# Interface edits in a minibinder against the toxin Txe

The target was the bacterial plasmid-encoded toxin Txe.

Target sequence: MIEIFWGDYFKKRYKKWFQKNQNLANIFEMRVTEFSTNPFNPVLKTHSLSGRLSGCWAFRINYKFRIIFRFLDENKTKVQLIDIGSHGEVY

Starting binder sequence: SLVSLAREAASLYFRIIGYGGDDDNMPYSAMYYYRKVMQGANSKKIKKKLKKMIKKLKKKLKKAKKKAKKKKQ

Computed backbone of the complex, before any changes:
């Protein structure tokens, strides 16, 4: 189980995403709860990022949308959510 | 069940934030109790707190939905 922190920027991005994607609310909830249980669950396709997002990670909500996050501790028990969107929106 | 209540509280929190609702400490508390329950916490005290939280979150969600519907389409 990991502790998930929502920053103000992520809340703003999530609000925009949610308003356009209300039909994905149940999938979002399922993926975030799966992530909190095991951030490396294979269904999430969690992976580290490079380039300007070096030090950040991503996991997938579905085929189109992902969440960008970073770990806050060496033991990977705490996470800050950073951004949400499609490939072109968050990379 | 206690797990069901914890899931409901987390779901309500996510939806409240999605509609731009008031997030006055309840969002963090909902995820806190979800984590505790999924780690095996099981007490009548936690169940009572979750039921009370769910009632509050349902009211907030209804309010947030009304606001979002009128504010921007």
């Amino acid at each position: 189980m990991i502790e998930i922190f929502w920053g103000d920027y992520f809340k703003k991005r999530y609000k925009k995403w949610f308003q356009k994607n209300q039909n994905l609310a149940n999938i979002f909830e399922m993926r975030v709860t799966e992530f909190s249980t095991n951030p490396f669950n294979p269904v999430l396709k969690t992976h580290s990022l490079s380039g300007r997002l070096s030090g950040c990670w991503a996991f997938r909500i579905n085929y189109k949308f992902r969440i960008i996050f970073r770990f806050l501790d060496e033991n990977k028990t705490k996470v800050q959510l950073i951004d949400i969107g499609s490939h072109g929106e968050v990379y | 069940s206690l797990v069901s209540l914890a899931r409901e509280a987390a779901s309500l929190y996510f939806r409240i934030i999605g509609y731009g609702g008031d997030d006055d400490n309840m969002p963090y508390s909902a995820m806190y109790y979800y984590r505790k329950v999924m780690q095996g916490a099981n007490s009548k005290k936690i169940k009572k707190k979750l039921k009370k939280m769910i009632k509050k979150l349902k009211k907030k969600l209804k309010k947030a939905k009304k606001k979002a519907k009128k504010k921007k389409q």

Nothing was measured in the lab: every structure and every effect below came from computational prediction.

## Mutant 1: Gly18Ala

With Gly18Ala, predicted binding came out about equal to that of the starting design, the first reference. Gly18, in the binder's first helix, only grazed target Tyr14, Lys15, Phe18 and Gln19. Alanine's methyl group settled against target Tyr14 and Phe18, while binder Phe14 reached target Thr33 and binder Arg15 reached target Phe18. The extra packing brought no clear benefit, so glycine stayed.

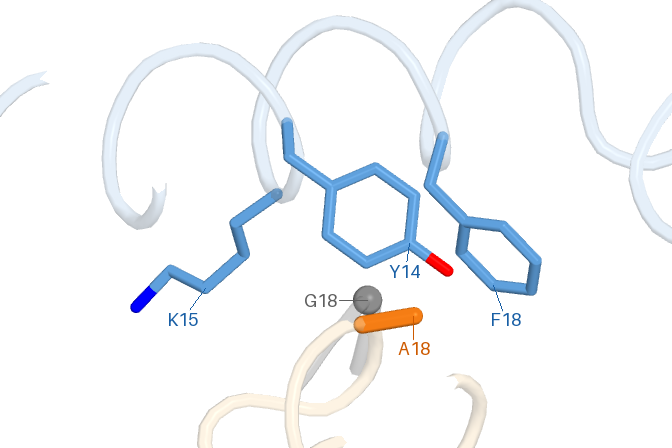
Gly18Ala beside target Tyr14, Lys15 and Phe18, with the old side chain in gray, the new one in orange and target residues in blue. Each close-up shows one of several predicted models, with close polar atoms joined by dashes; a bond that most other predictions lack is treated as absent in the text.

## Mutant 2: Arg35Asn

Arg35Asn appeared, in the prediction, to leave the binder about as potent at binding Txe as the reference. Arg35, in the binder's second helix, lay against target Met1 and Glu3, whereas the shorter, neutral asparagine reached only Glu3. Arginine's length and charge both seemed dispensable here. The edit was not kept.

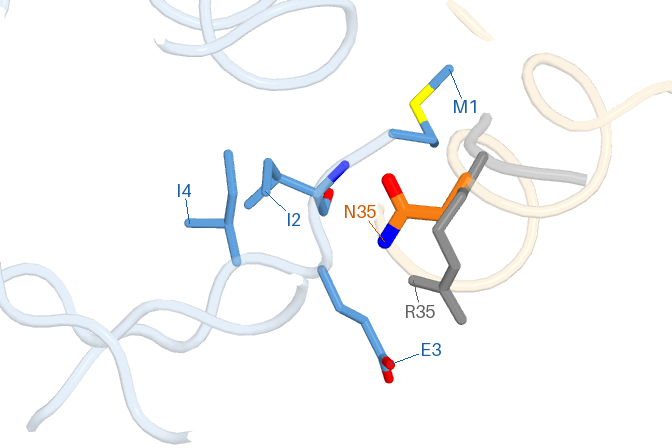
Arg35Asn with target Met1, Ile2, Glu3 and Ile4.

## Mutant 3: Asp23Ala

Under Asp23Ala, computed affinity held steady. This binder loop residue had formed a salt bridge with target Lys11, and alanine made no lasting contact. The neighboring binder Asp24 picked up the bridge, which probably made up for the lost carboxylate. The reference was unchanged.

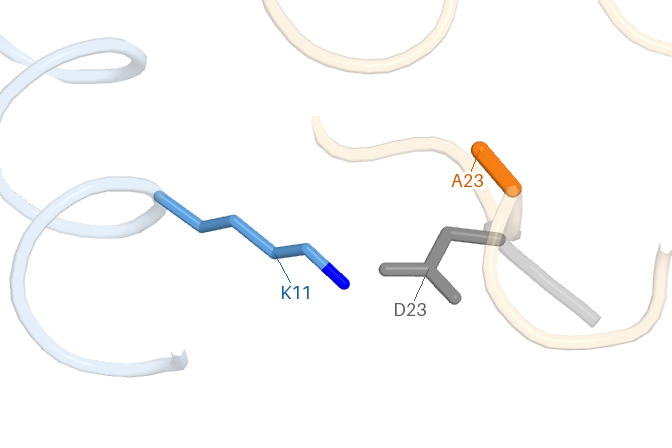
Asp23Ala with target Lys11.

## Mutant 4: Arg35Ala

According to the structural model, Arg35Ala left binding essentially unaffected. Alanine kept the contact with target Met1 and gave up Glu3, the reverse of what asparagine had done. Apparently either contact could be spared at this position, and the starting design remained the reference.

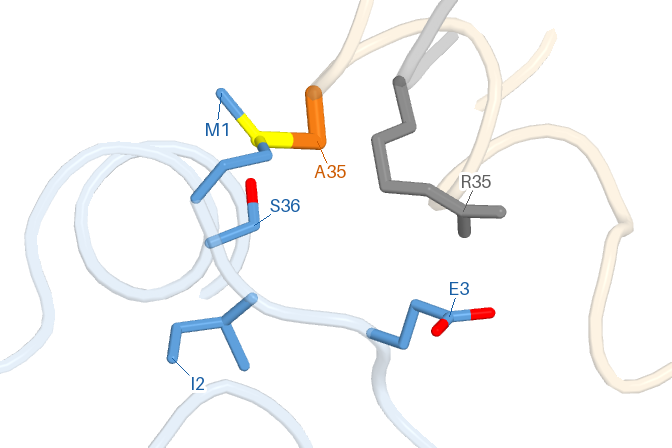
Arg35Ala with target Met1, Ile2, Glu3 and Ser36.

## Mutant 5: Leu57Ala

The Leu57Ala mutant, built from the reference, was predicted to be the stronger binder. Position 57 sat in the binder's third helix, where neither residue made steady contact with Txe. Elsewhere, binder Arg15 gained packing against target Phe18, and binder Arg35 against target Ile2. A smaller side chain may have let the helices settle differently, but the contacts did not establish a cause. This mutant became the reference.

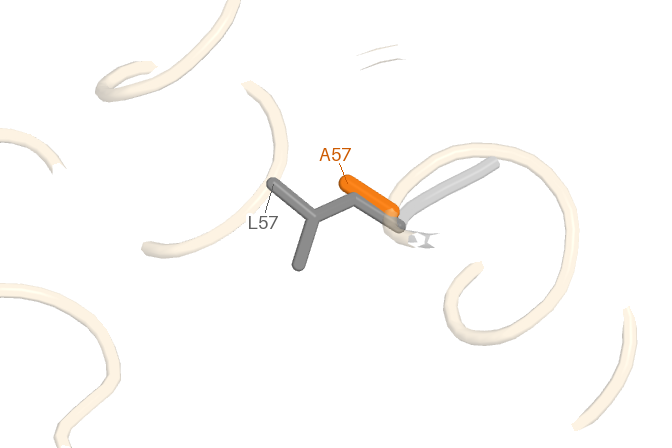
Leu57Ala, with no target residue near enough to be drawn.

## Mutant 6: Ile17Pro

Once Ile17Pro was engineered in, the binder was predicted to be a far looser partner for Txe. Ile17, in the binder's first helix, had nestled against target Trp6, Lys11 and Tyr14; the proline mutant could not be placed on the target with confidence. Proline lacks the backbone NH that a helix uses for hydrogen bonding, so it probably distorted the helix as well as removing hydrophobic bulk. Isoleucine stayed.

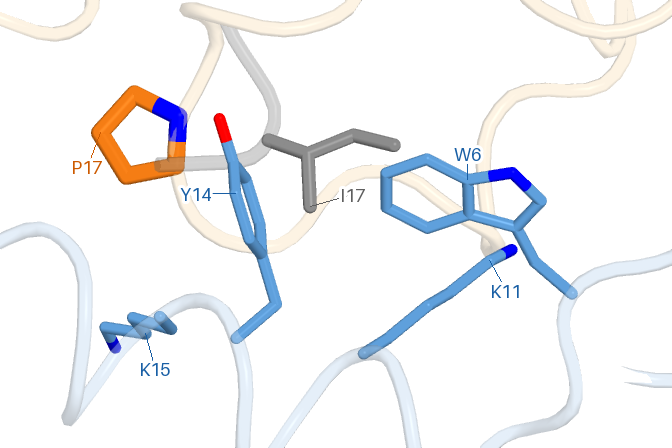
Ile17Pro laid onto the reference's pose, with target Trp6, Lys11, Tyr14 and Lys15.

## Mutant 7: Phe14Ile

With Phe14Ile, modelled binding came out weaker than for the reference. From the first helix, the phenyl ring had touched target Trp6, Phe28, Glu29 and Val32. Isoleucine kept the backbone hydrogen bond to target Tyr14 and packed against Trp6, Tyr14 and Phe28, but no longer reached Glu29 or Val32.

Binder Arg15, Tyr19 and Arg35 also lost their contacts with target Phe18, Gln22 and Ile2, respectively. A shorter, branched side chain seemed unable to fill this largely aromatic patch as a flat ring did. The edit was dropped.

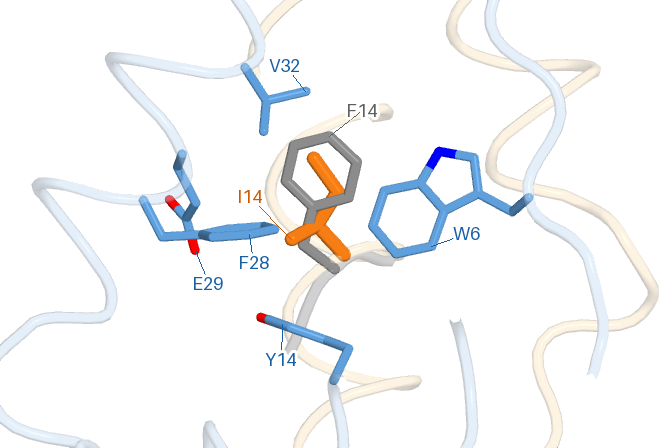
Phe14Ile among target Trp6, Tyr14, Phe28, Glu29 and Val32.

## Mutant 8: Gly18Met

Gly18Met was predicted to render the binder much less potent at binding Txe than the reference. Glycine had sat close to target Tyr14, Lys15, Phe18 and Gln19, and with methionine no reliable bound arrangement emerged. The likely reason was crowding: even a flexible side chain needs room where a helix runs this near its partner. The reference stood.

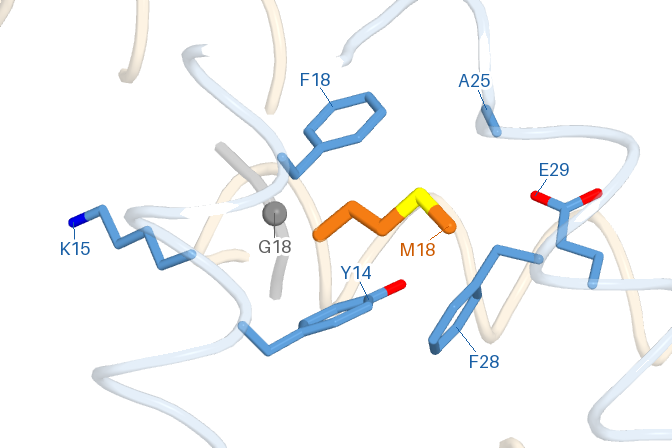
Gly18Met with target Tyr14, Lys15, Phe18, Ala25, Phe28 and Glu29.

## Mutant 9: Gly18Tyr

Under Gly18Tyr, predicted affinity went down sharply. A ring might in principle have stacked with target Tyr14 or Phe18, but glycine's light contacts gave way to a complex too uncertain to interpret. As with methionine, lack of space probably outweighed any chemical match, and the edit was discarded.

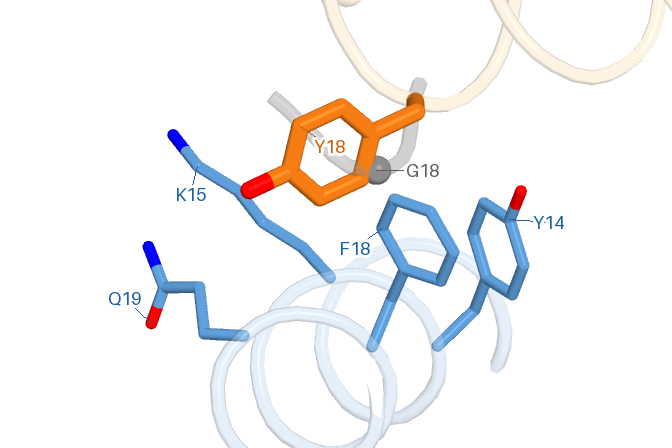
Gly18Tyr with target Tyr14, Lys15, Phe18 and Gln19.

## Mutant 10: Arg35Tyr

In the structural model, Arg35Tyr left binding about where it was. Tyrosine covered target Met1, Ile2 and Glu3, just as arginine did in the reference. Together with asparagine and alanine, this suggested that the target's N-terminal stretch cared little about the size or charge offered here. Arginine was retained.

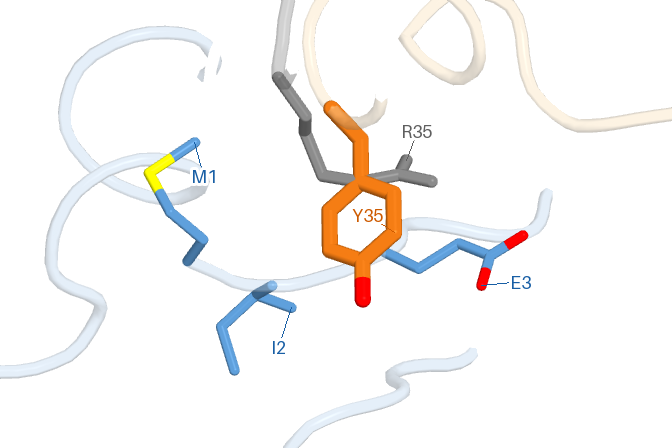
Arg35Tyr with target Met1, Ile2 and Glu3.

## Mutant 11: Gln39Ala

Made from the reference, the Gln39Ala mutant was computed to bind neither more strongly nor more weakly. Gln39, in the binder's second helix, had rested against target Met1. Alanine lost that contact, and binder Arg35 let go of target Ile2, so both interactions probably contributed little. The edit was not carried forward.

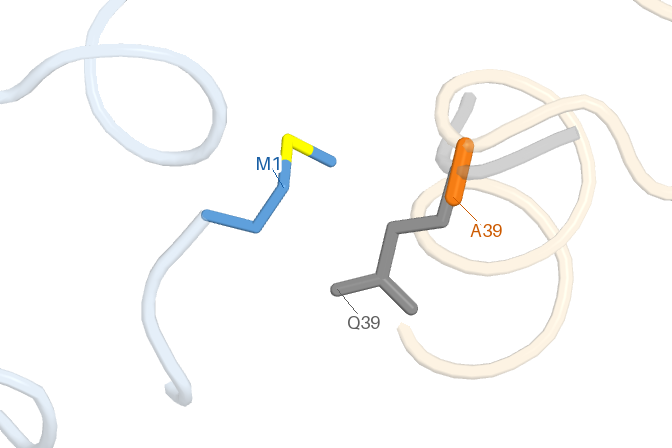
Gln39Ala with target Met1.

## Mutant 12: Tyr19Phe

With Tyr19Phe engineered in, Txe was expected to find the binder an essentially unchanged partner. Either ring at this first-helix position lay against target Phe18 and Gln22. The hydroxyl therefore seemed unnecessary, although this swap did not test the need for the ring itself. The reference kept tyrosine.

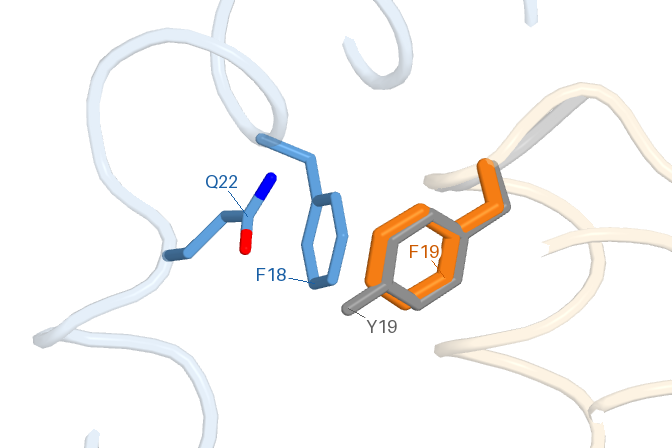
Tyr19Phe with target Phe18 and Gln22.

## Mutant 13: Ser11Gly

With Ser11Gly, predicted binding came out stronger than for the reference. Ser11, in the binder's first helix, had hydrogen-bonded to target Glu29, which glycine merely brushed. Binder Tyr28 also lost a hydrogen bond to target Glu3, and binder Arg35 its contact with target Ile2.

In exchange, binder Arg15 packed against target Ala25, binder Met31 met target Thr33, and binder Tyr34 hydrogen-bonded to target Thr37. Glycine usually costs helix stability, but removing the side chain may have allowed a better overall fit. This mutant, carrying Ser11Gly/Leu57Ala, became the reference.

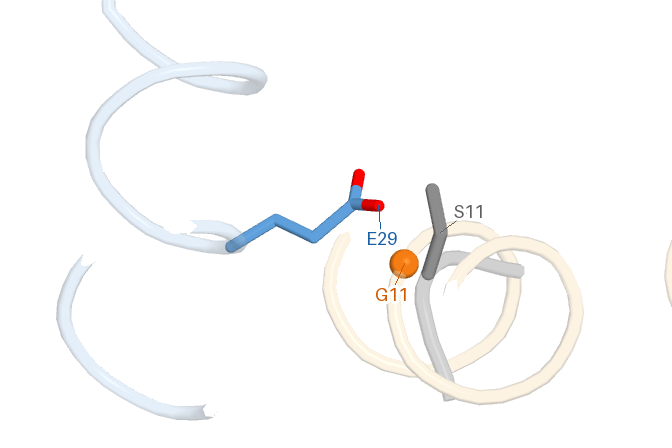
Ser11Gly with target Glu29.

## Mutant 14: Gly18Ala

On this background, Gly18Ala was predicted to make the binder far less potent at binding Txe. Alanine again turned glycine's glancing contacts into packing against target Tyr14 and Phe18, but now binder Arg15 lost target Ala25 and binder Tyr19 lost target Gln22.

The same edit had been neutral in the starting design. Perhaps the fit adopted with Ser11Gly/Leu57Ala left no slack for even a methyl group, though the small contact changes did not fully explain so large a drop. Glycine stayed.

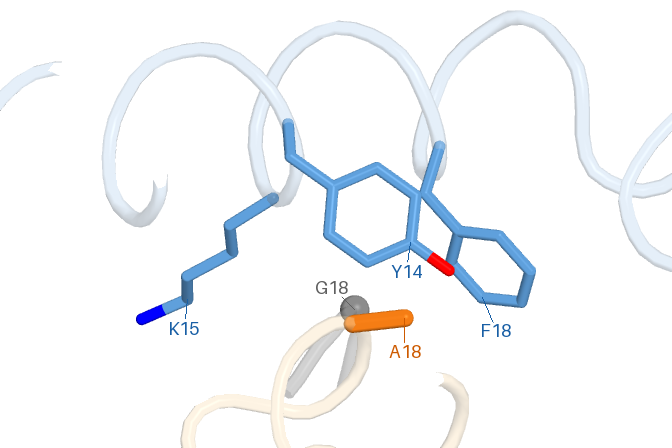
Gly18Ala with target Tyr14, Lys15 and Phe18.

## Mutant 15: Tyr34Phe

Under Tyr34Phe, modelled affinity stayed about level. The ring, on the binder's second helix, still leaned on target Thr33, but the hydrogen bond to target Thr37 went with the hydroxyl. Binder Tyr28 gained packing against target Glu3. The lost bond may have been worth little, as is common when water can satisfy the same groups. The reference did not change.

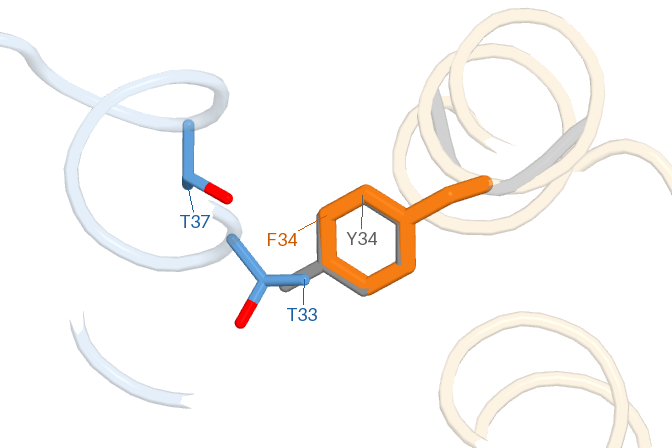
Tyr34Phe with target Thr33 and Thr37.

## Mutant 16: Gly18Leu

According to the structural model, Gly18Leu greatly decreased binding. Where glycine had skimmed target Tyr14, Lys15, Phe18 and Gln19, leucine yielded no trustworthy placement of the binder. Leucine favors helices and normally suits aromatic neighbors, so its bulk was the likeliest problem. The edit was set aside.

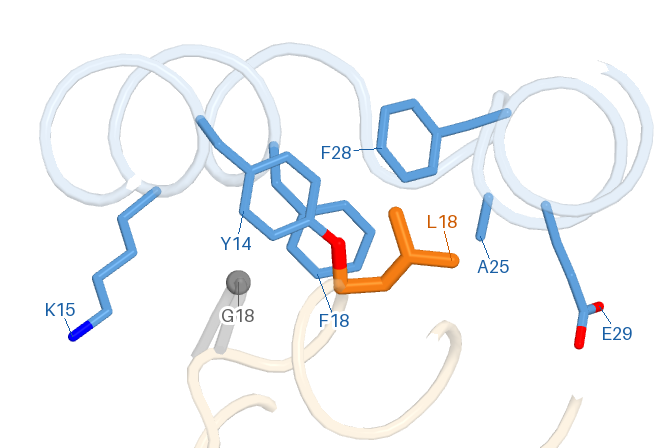
Gly18Leu with target Tyr14, Lys15, Phe18, Ala25, Phe28 and Glu29.

## Mutant 17: Pro27Leu

The Pro27Leu mutant was built from the reference and was computed to be the stronger binder of the two. Pro27, early in the binder's second helix, had made no consistent target contact. Leucine reached target Trp6, already contacted by binder Phe14 and Ile17, while binder Met31 lost its contact with target Thr33.

Covering more of the tryptophan's broad nonpolar ring plausibly explained the gain, although replacing proline could also have relaxed the backbone. The edit joined the reference.

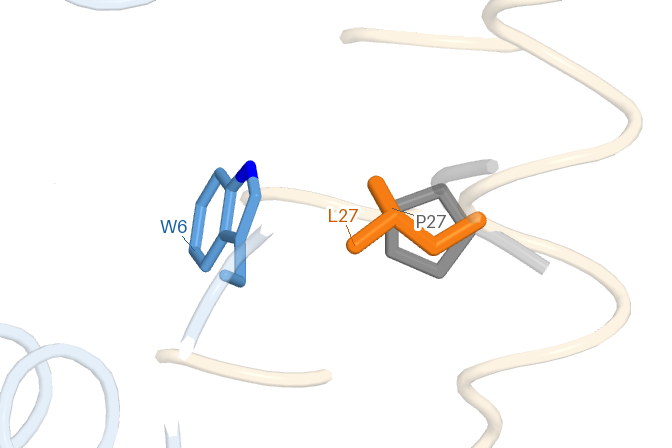
Pro27Leu with target Trp6.

## Mutant 18: Tyr34Phe

When Tyr34Phe was engineered into the new reference, the binder was predicted to be about as tight a partner as before. Packing against target Thr33 again survived, and the hydrogen bond to target Thr37 again disappeared. This time nothing was gained elsewhere, strengthening the inference that the bond was dispensable. Tyrosine was retained.

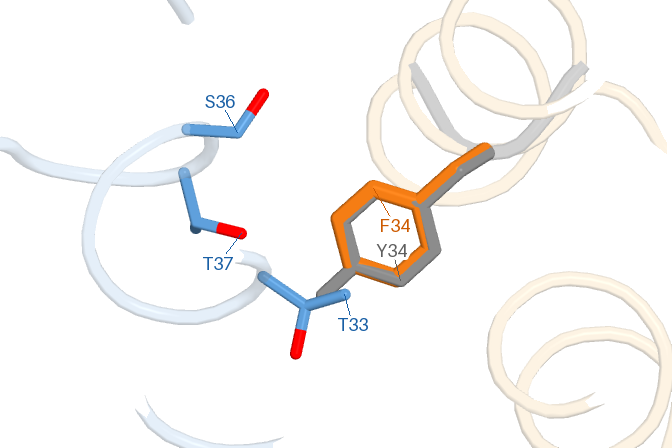
Tyr34Phe with target Thr33, Ser36 and Thr37.

## Mutant 19: Ile17Pro

With Ile17Pro, computed binding came out far weaker than for the reference. Isoleucine had still been packed against target Trp6, Lys11 and Tyr14, and proline once more gave no dependable complex. The added contact between binder Leu27 and target Trp6 apparently could not offset lost packing and a probably disturbed helix. The edit was rejected.

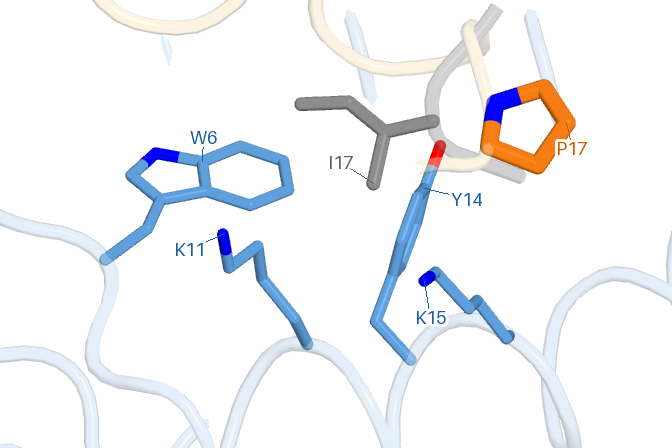
Ile17Pro superimposed on the reference's pose, with target Trp6, Lys11, Tyr14 and Lys15.

## The best design: Ser11Gly/Pro27Leu/Leu57Ala

The best design carried Ser11Gly/Pro27Leu/Leu57Ala. It was predicted to bind far better than the starting design, and its interface was modelled with confidence.

Final binder sequence: SLVSLAREAAGLYFRIIGYGGDDDNMLYSAMYYYRKVMQGANSKKIKKKLKKMIKKAKKKLKKAKKKAKKKKQ

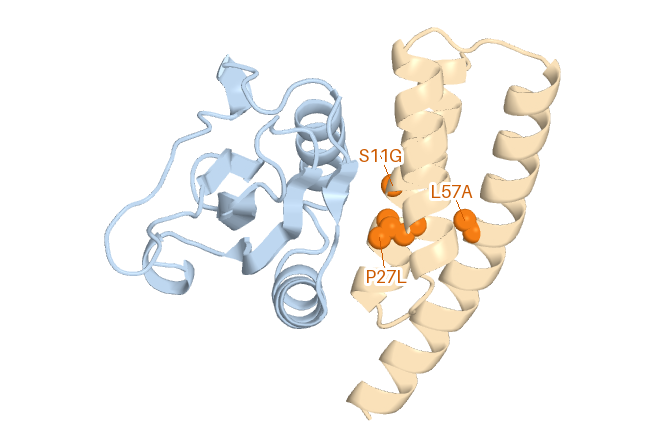
The whole final complex, with Txe in pale blue, the binder in pale orange and the side chains changed by Ser11Gly/Pro27Leu/Leu57Ala as orange spheres.

## What Txe wanted from a binder

Above all, the predictions favored hydrophobic coverage of target Trp6 and the nearby Tyr14, Phe28 and Val32. On the binder, that meant phenylalanine rather than isoleucine at 14, isoleucine rather than proline at 17, and leucine rather than proline at 27.

They also favored small residues at certain binder positions. Glycine was the safest choice at 18, glycine beat serine at 11 despite a lost hydrogen bond, and alanine beat leucine at 57, away from the interface.

Around this core, binder Arg15 formed a salt bridge with target Glu29 and a hydrogen bond with target Asn26. Binder Tyr28 lay against target Phe5 and hydrogen-bonded to the backbone of target Trp6. Neither binder residue was edited, so their importance went untested. Binder Asp22 and Asp24 paired with target Lys11 in the final design, suggesting that several positions could supply that negative charge.

The predictions were indifferent to the hydroxyls of binder Tyr19 and Tyr34, and to the edits tried at 35 and 39. What they disfavored was proline at 17, losing the ring at 14, and bulk at 18, where even alanine became costly once other positions had changed.